Side-chain changes in an antibody Fv designed against GfV-B65-ORF1

The target was GfV-B65-ORF1 from Ichnoviriform, possibly a single domain of it: MIICLSLFFRSSIATMSGHLGGSEWVDKLVADIIACDNELQAYTQLEKIGTDEKIKMATIRAKKEMLIVELRRAVRFWSVVPAYIKDIILSSTM

The starting binder was an antibody Fv: VH: EVKLVESGGGLVQPGGSLKLSCAASGITSSKSLDSWVRQTPEKRLEWVAYIYNVGNDKYYPDTVKGRFTISRDNAKNSLYLQMSSLRSEDTAMYYCARLEFGRSPRLKKMVWGAGTTVTVSS VL: DIQMTQSPSSLSASLGGKVTITCKASQDIKNFLAWYQHKPGKGPRLLIQYPSNLQPDIPSRFTGSGSGRDYSFSISNLEPEDIAIYYCLQYFGSYTFGGGTQLEIK

A model of the two together, with the target as the first chain:
Amino acid sequence: MIICLSLFFRSSIATMSGHLGGSEWVDKLVADIIACDNELQAYTQLEKIGTDEKIKMATIRAKKEMLIVELRRAVRFWSVVPAYIKDIILSSTM
Amino acid sequence: EVKLVESGGGLVQPGGSLKLSCAASGITSSKSLDSWVRQTPEKRLEWVAYIYNVGNDKYYPDTVKGRFTISRDNAKNSLYLQMSSLRSEDTAMYYCARLEFGRSPRLKKMVWGAGTTVTVSS
Amino acid sequence: DIQMTQSPSSLSASLGGKVTITCKASQDIKNFLAWYQHKPGKGPRLLIQYPSNLQPDIPSRFTGSGSGRDYSFSISNLEPEDIAIYYCLQYFGSYTFGGGTQLEIK
């Protein structure tokens, strides 16, 4: 019980992808969120946005929101959340 | 589009006080990071305060902590900087800046005002 | 906190030329670095964020690169409107500007 709680709050959790937060997992989530934003920004530069483009943009937005949910979960036990993560979390539409 | 207009700058003696105001129009999101940034006569840019509109978290660098207070009035869409115990090194052009957290990918840039000048001189 | 060392403090270059400005952070800032242009009478203008992501309204002759602690910014095909002060900004921890670089065109 005590060991499980310690692992739940400690850095050893960082090596377990998709279960609890860690610096490598957080770095991947952040990079993937930024990639979503870059894709979306590229669509805003298009002269014409048709139905296919709107569907792709909606898919990327949904992926981004899921990644932010995972990011929020990954950092929920951090004593201090750095500004770059706080700003990303605040970019959620939820 | 978001527009920001600073006011309240002027000449003040060391040890004096001054309150800066920033009126915002064209606001599109209730979630924001609002800031005061100054440019010194030496052309350095320095963050002097910021506030998150969600959670009301505030930040001050050590150079102004305890002397400056950032605040918002959401009903007036206004941002304030109360400055006290002013020193000559506080002489600068003061800008307000707003970053909105919204859905649009094209709105990831901070919007700035044109600035208001504060001169602290005896 | 995080210090940003920007160099050089001033540059002079010819029209059509190329200049490079560097910023070094006191710690790894994980690519949370932006470049700003500042002209008198206006607020700072965002050019690049996440070291290489060019803003939509900014010409492609502006480029950025770097990682970790070391970042660089270049302007090619210099034009008269490029006369300005340029700043890096770290937004990893809090927010810290570099010391600025005054660009002049001779």

Binder residues carry the label HC (heavy chain) or LC (light chain), and unlabelled residues belong to the target. Numbering runs sequentially along each chain and follows no antibody scheme. Every complex here was modelled, and every outcome is a prediction from those models rather than a measurement.

The site was mostly helical. On one side, HC Tyr52, HC Val54 and HC Phe101 gathered around Leu90. HC Tyr52 and LC Tyr95 hydrogen-bonded to Asp87, HC Asp57 formed a salt bridge with Lys86, and HC Lys31 reached the backbone of Leu90 and Ser92. On the other side, LC Phe32 lay against Val30, Ile34 and Tyr84, while LC Lys30 paired with Asp27. Each mutant was built on, and compared with, the best design so far, called the incumbent.

1. HC D57N and HC P105S together made the design far less likely to bind, by the model. HC Asp57 had paired with Lys86, while HC Pro105 had only grazed Gln41. Asparagine gives up the charge and serine loosens a loop, so either could have mattered. The mutant had no reliable pose to inspect, and the starting design remained the incumbent.

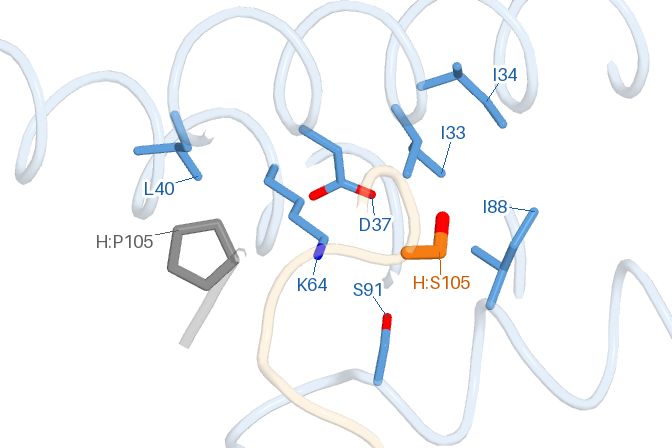
HC P105S, with the mutant laid onto the earlier pose near Ile34, Asp37, Leu40 and Ile88; the old side chain is gray, the new one orange and target residues blue. These views use one predicted model apiece and draw its polar contacts as dashes; the text goes by what most predictions agree on, which may be fewer bonds.

2. The pair HC Y52M and HC R103N ranked far worse. HC Tyr52 had rested on Lys86, Asp87 and Leu90 and hydrogen-bonded to Asp87, and HC Arg103 had leaned on Thr93. Methionine offers neither ring nor hydroxyl, and asparagine has much less reach than arginine. The model found no convincing placement, and the blame could not be divided.

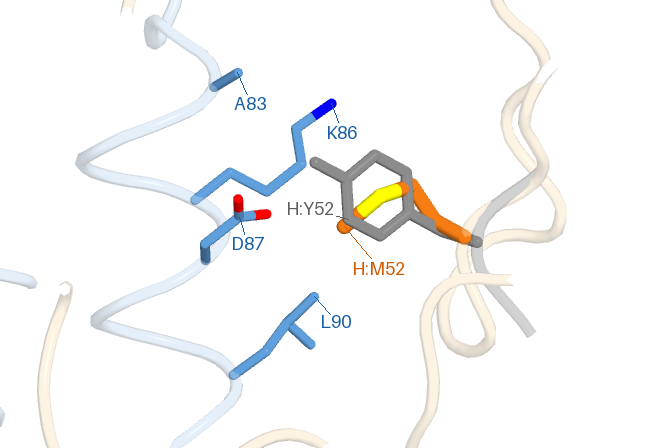
HC Y52M, with the mutant laid onto the earlier pose beside Ala83, Lys86, Asp87 and Leu90.

3. Combining HC K31I, HC K108Y and LC Y91I brought a large predicted loss. Isoleucine could not supply the hydrogen bonds from HC Lys31 to the backbone of Leu90 and Ser92, which was one possible cause. HC Lys108 had made no lasting contact and LC Tyr91 had only brushed Tyr84, though either might have supported its loop. No dependable pose emerged.

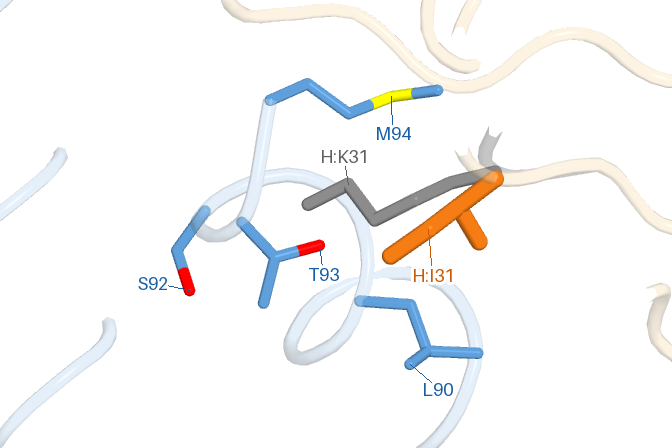
HC K31I with Leu90, Ser92, Thr93 and Met94.

4. With HC G55D, HC S104T and HC R106Y, the modelled interaction got stronger. None of the original residues had held a steady contact. Now HC Asp55 formed a salt bridge with Lys86 and HC Tyr106 lay against Gln41, while HC Thr104 still had no regular partner. The added acid and ring were plausible contributors, but neither was tested alone. This mutant became the incumbent, with all three changes carried forward.

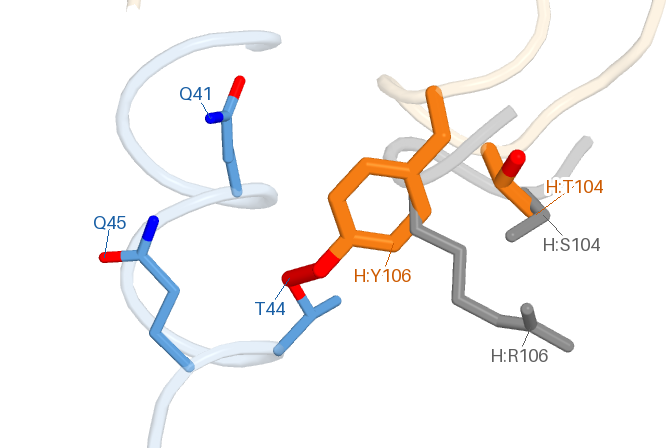
HC R106Y and HC S104T, shown with Gln41, Thr44 and Gln45.

5. LC F92Y ranked worse than the new incumbent. LC Phe92 had packed against Tyr84 and shared a backbone hydrogen bond with it. Tyrosine kept the packing but lost the bond, and HC Pro105 came away from Leu40. The extra hydroxyl found no hydrogen-bonding partner on the target and may have nudged the loop out of position.

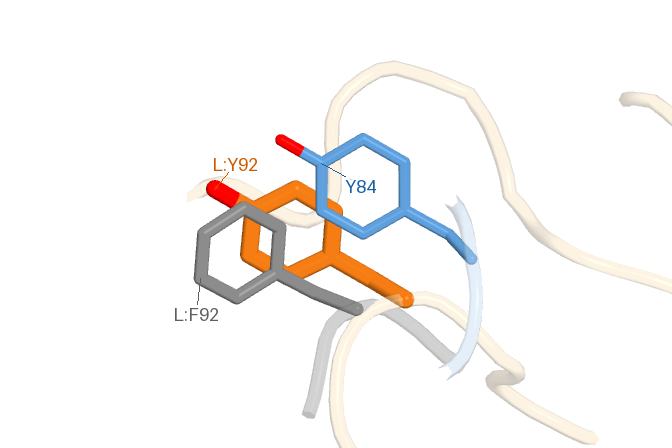
LC F92Y next to Tyr84.

6. Predicted binding was much weaker with HC D57R and LC F32L. Arginine replaced the acid facing Lys86 with a like charge and merely skimmed Met1. LC Phe32 had spanned Val30, Ile34, Tyr84 and Ile88, whereas leucine reached only Ile34 and Asn38. The pose shifted, and HC Lys31 lost its hold on Leu90 and Ser92. Charge reversal and poorer hydrophobic coverage were both credible causes.

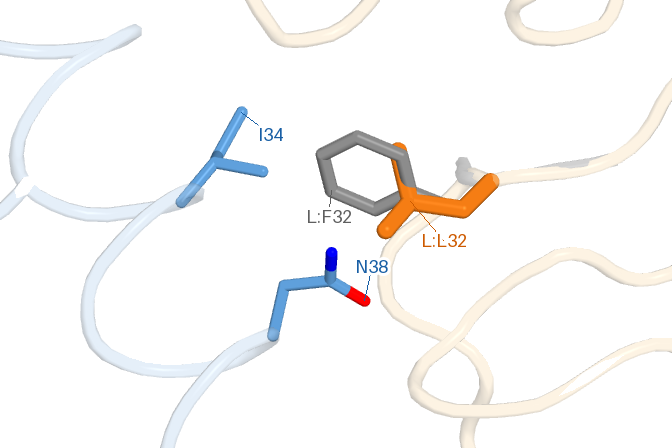
LC F32L near Ile34 and Asn38, with the old binder laid onto the new pose.

7. On its own, HC Y52E produced a large predicted loss. The tyrosine had covered Lys86 and Leu90 while hydrogen-bonding to Asp87. The mutant could not be placed with confidence, but glutamate would remove the aromatic surface and bring a negative charge toward Asp87. That probably outweighed any attraction to Lys86.

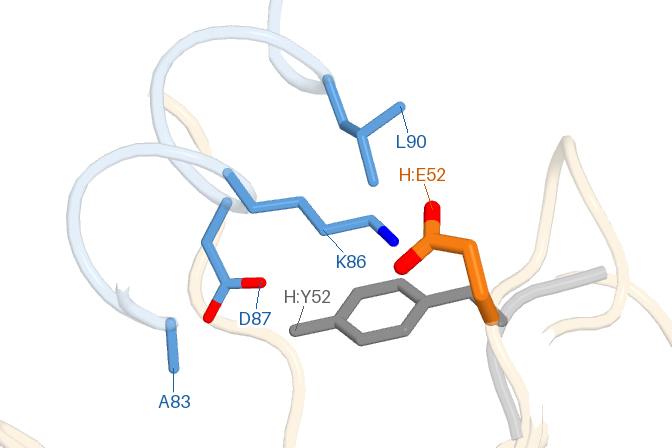
HC Y52E, with the mutant laid onto the earlier pose by Ala83, Lys86, Asp87 and Leu90.

8. HC F101V was less likely to bind, by the model. Phenylalanine had lain across Asp87 and Leu90; valine kept Leu90 and touched Ser91 but left Asp87. Hydrogen bonds from HC Lys31 to the Leu90 backbone and from the LC Leu54 backbone to Gln41 also disappeared. A small hydrophobic group apparently could not seat the binder as the ring had.

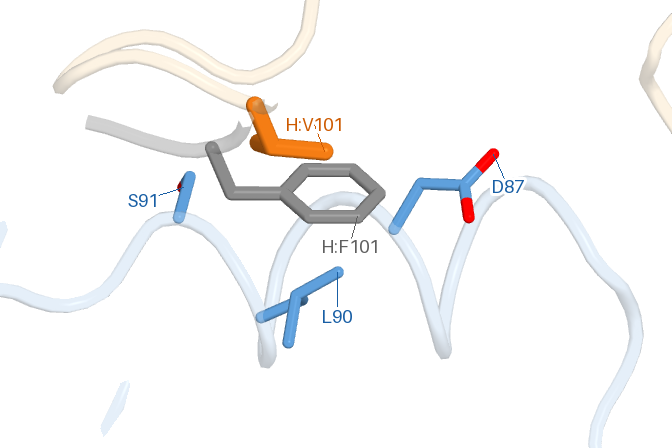
HC F101V among Asp87, Leu90 and Ser91.

9. The mutant carrying HC Y52F, LC Y50D and LC G93A ranked far worse. Phenylalanine lacked the hydroxyl that HC Tyr52 had offered Asp87, and aspartate put a charge where LC Tyr50 had rested on Ile34. Alanine added a methyl to LC Gly93, whose backbone had bonded to that of Ala83. Without a trustworthy pose or separate tests, no single change could be held responsible.

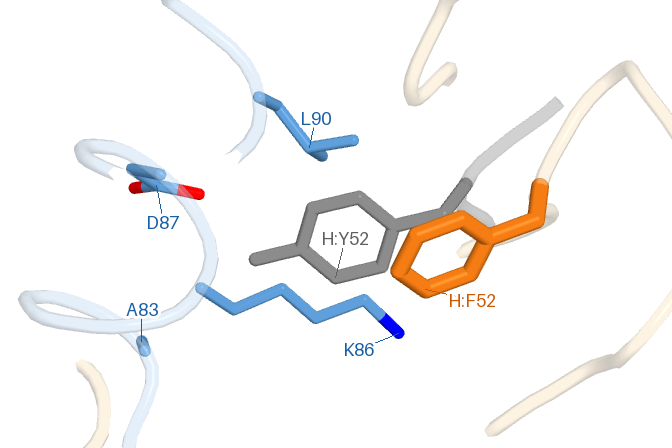
HC Y52F, with the mutant laid onto the earlier pose alongside Ala83, Lys86, Asp87 and Leu90.

10. The modelled interaction got much weaker with LC Y95T. Tyrosine had hydrogen-bonded to Asp87, but threonine made no stable contact with the target. HC Tyr52 gained packing on Asp87 and HC Phe101 on Ser91, while HC Pro105 lost Leu40. Threonine also has a hydroxyl, so the likely problem was that it was too short to reach the acid.

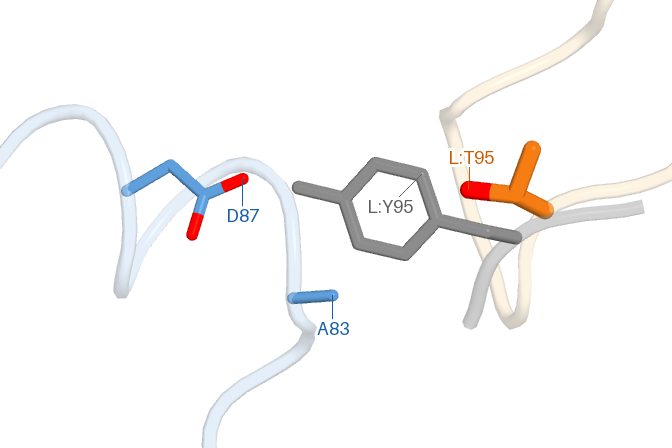
LC Y95T with Ala83 and Asp87.

11. HC F101Q, HC R103Y and LC F32Y left the design far less likely to bind, by the model. Glutamine made the contact with Asp87 and Leu90 polar, and LC Tyr32 added a hydroxyl where phenylalanine had covered Val30, Ile34, Tyr84 and Ile88. HC Arg103 had been only lightly touching Thr93. Polar groups on those largely hydrophobic surfaces may have been costly, but there was no firm pose to check.

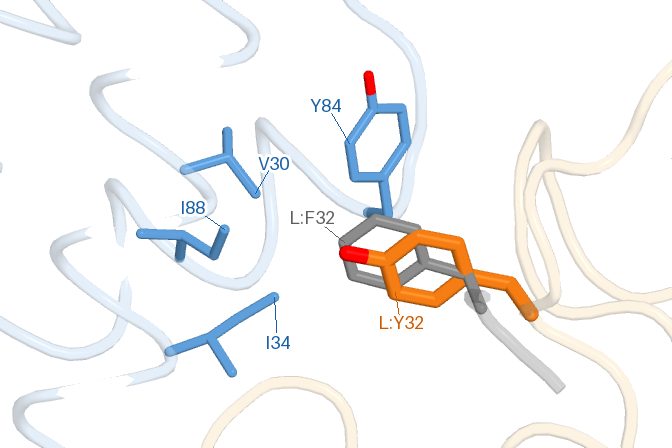
LC F32Y with Val30, Ile34, Tyr84 and Ile88.

12. HC P105I gave a predicted gain. Proline had sat against Asp37, Leu40 and Gln41. Isoleucine instead packed on Ile34, Asp37 and Ile88, and its backbone hydrogen-bonded to Asp37. HC Arg103 gained hydrogen bonds involving Lys64 and Thr93, and HC Asp57 packed against Lys86. The light chain gave up contacts with Val30, Asn38 and Gln41. A branched hydrophobic side chain seemed to suit this patch, and removing proline freed a backbone NH. This mutant took over as the incumbent.

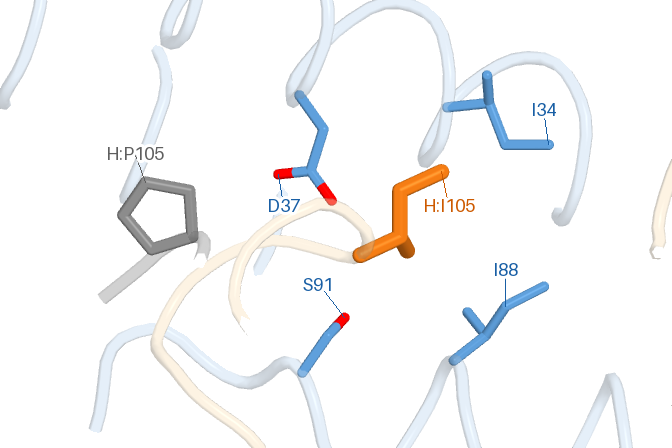
HC P105I near Ile34, Asp37, Ile88 and Ser91, with the old binder laid onto the new pose.

13. Predicted binding was weaker after HC L99T and HC R103S. Neither leucine nor threonine at HC 99 had a steady contact. HC Arg103, despite lying near the positive Arg61, had packed on Thr93, hydrogen-bonded to its backbone, and used its own backbone to bond with Lys64. Serine only brushed Asp37, Lys64 and Ser91, and HC Asp57 lost its packing on Lys86.

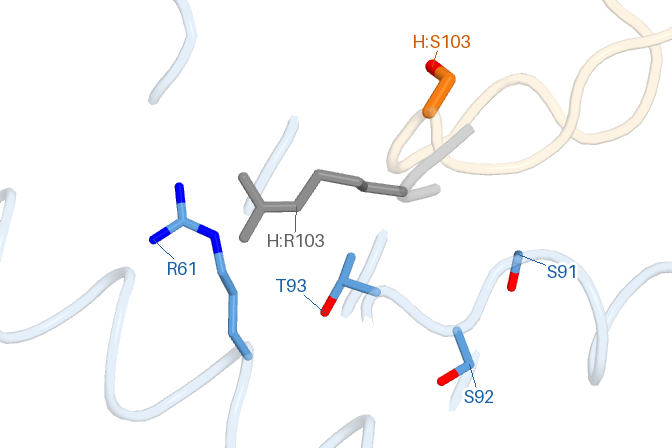
HC R103S, from the double mutant, with Arg61, Ser91, Ser92 and Thr93.

14. HC R103S alone also ranked worse than the incumbent, so HC L99T was not needed for a loss. Serine made only glancing contact with Ser91 and Thr93. LC Phe32 recovered Val30, but HC Thr104 and HC Tyr106 left Asp37, and HC Asp57 again stopped packing on Lys86. Arginine's reach and hydrogen bonding appeared to be worth its closeness to Arg61.

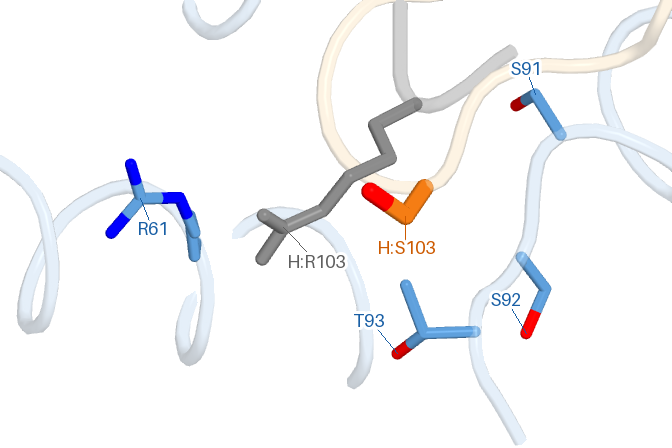
HC R103S as a single change, with Arg61, Ser91, Ser92 and Thr93.

15. LC G93F with LC Y95R ranked better. LC Phe93 kept glycine's backbone bond to Ala83 and added packing on Val80 and Pro82. LC Tyr95 had touched Ala83 and hydrogen-bonded to Asp87; arginine formed a salt bridge with that acid instead. The LC Phe92 backbone also gained a bond to Ala83. New hydrophobic contact and a long, complementary charge could each have helped, and their shares were not separated. Both changes were kept.

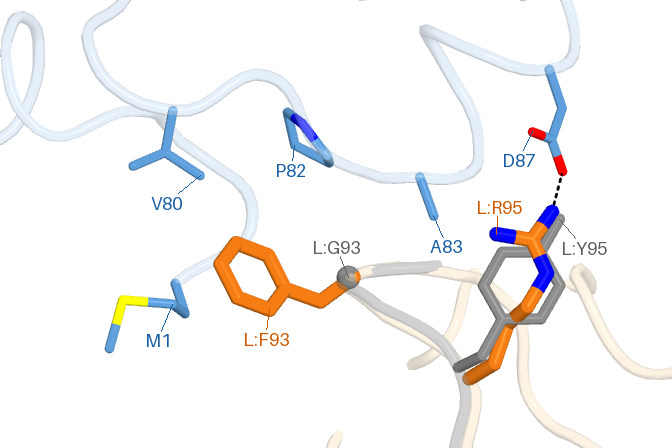
LC G93F and LC Y95R with Met1, Val80, Pro82, Ala83 and Asp87.

That last mutant was the best design overall. It carried HC G55D, S104T, P105I and R106Y with LC G93F and Y95R, had a confidently modelled interface, and ranked far better than the start.

Its sequence was: VH: EVKLVESGGGLVQPGGSLKLSCAASGITSSKSLDSWVRQTPEKRLEWVAYIYNVDNDKYYPDTVKGRFTISRDNAKNSLYLQMSSLRSEDTAMYYCARLEFGRTIYLKKMVWGAGTTVTVSS VL: DIQMTQSPSSLSASLGGKVTITCKASQDIKNFLAWYQHKPGKGPRLLIQYPSNLQPDIPSRFTGSGSGRDYSFSISNLEPEDIAIYYCLQYFFSRTFGGGTQLEIK

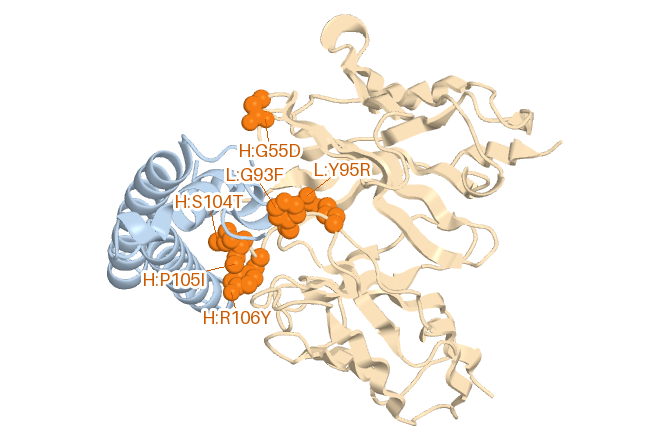
The whole final complex, with the target pale blue, the binder pale orange and side chains that differ from the start as orange spheres.

Taken together, the predictions favored a binder that surrounded Asp87 and Leu90. That meant tyrosine at HC 52, a phenylalanine ring at HC 101, and a long hydrogen-bond donor, tyrosine or arginine, at LC 95. Beside Ile34 and Ile88 they favored isoleucine at HC 105, and near Thr93 they preferred arginine to serine at HC 103. Phenylalanine at LC 92 did better than tyrosine against Tyr84.

Other preferences rested only on combined changes and were less certain. These were acids at HC 55 and HC 57 facing Lys86, lysine at HC 31, and aromatic rings at LC 32 on the Ile34 patch, LC 93 on Val80 and Pro82, and HC 106 by Gln41. The models argued against placing an acid toward Asp87, shortening the side chains that reached Asp87 or Thr93, and, more tentatively, putting a positive charge opposite Lys86 or polar groups on the hydrophobic patches.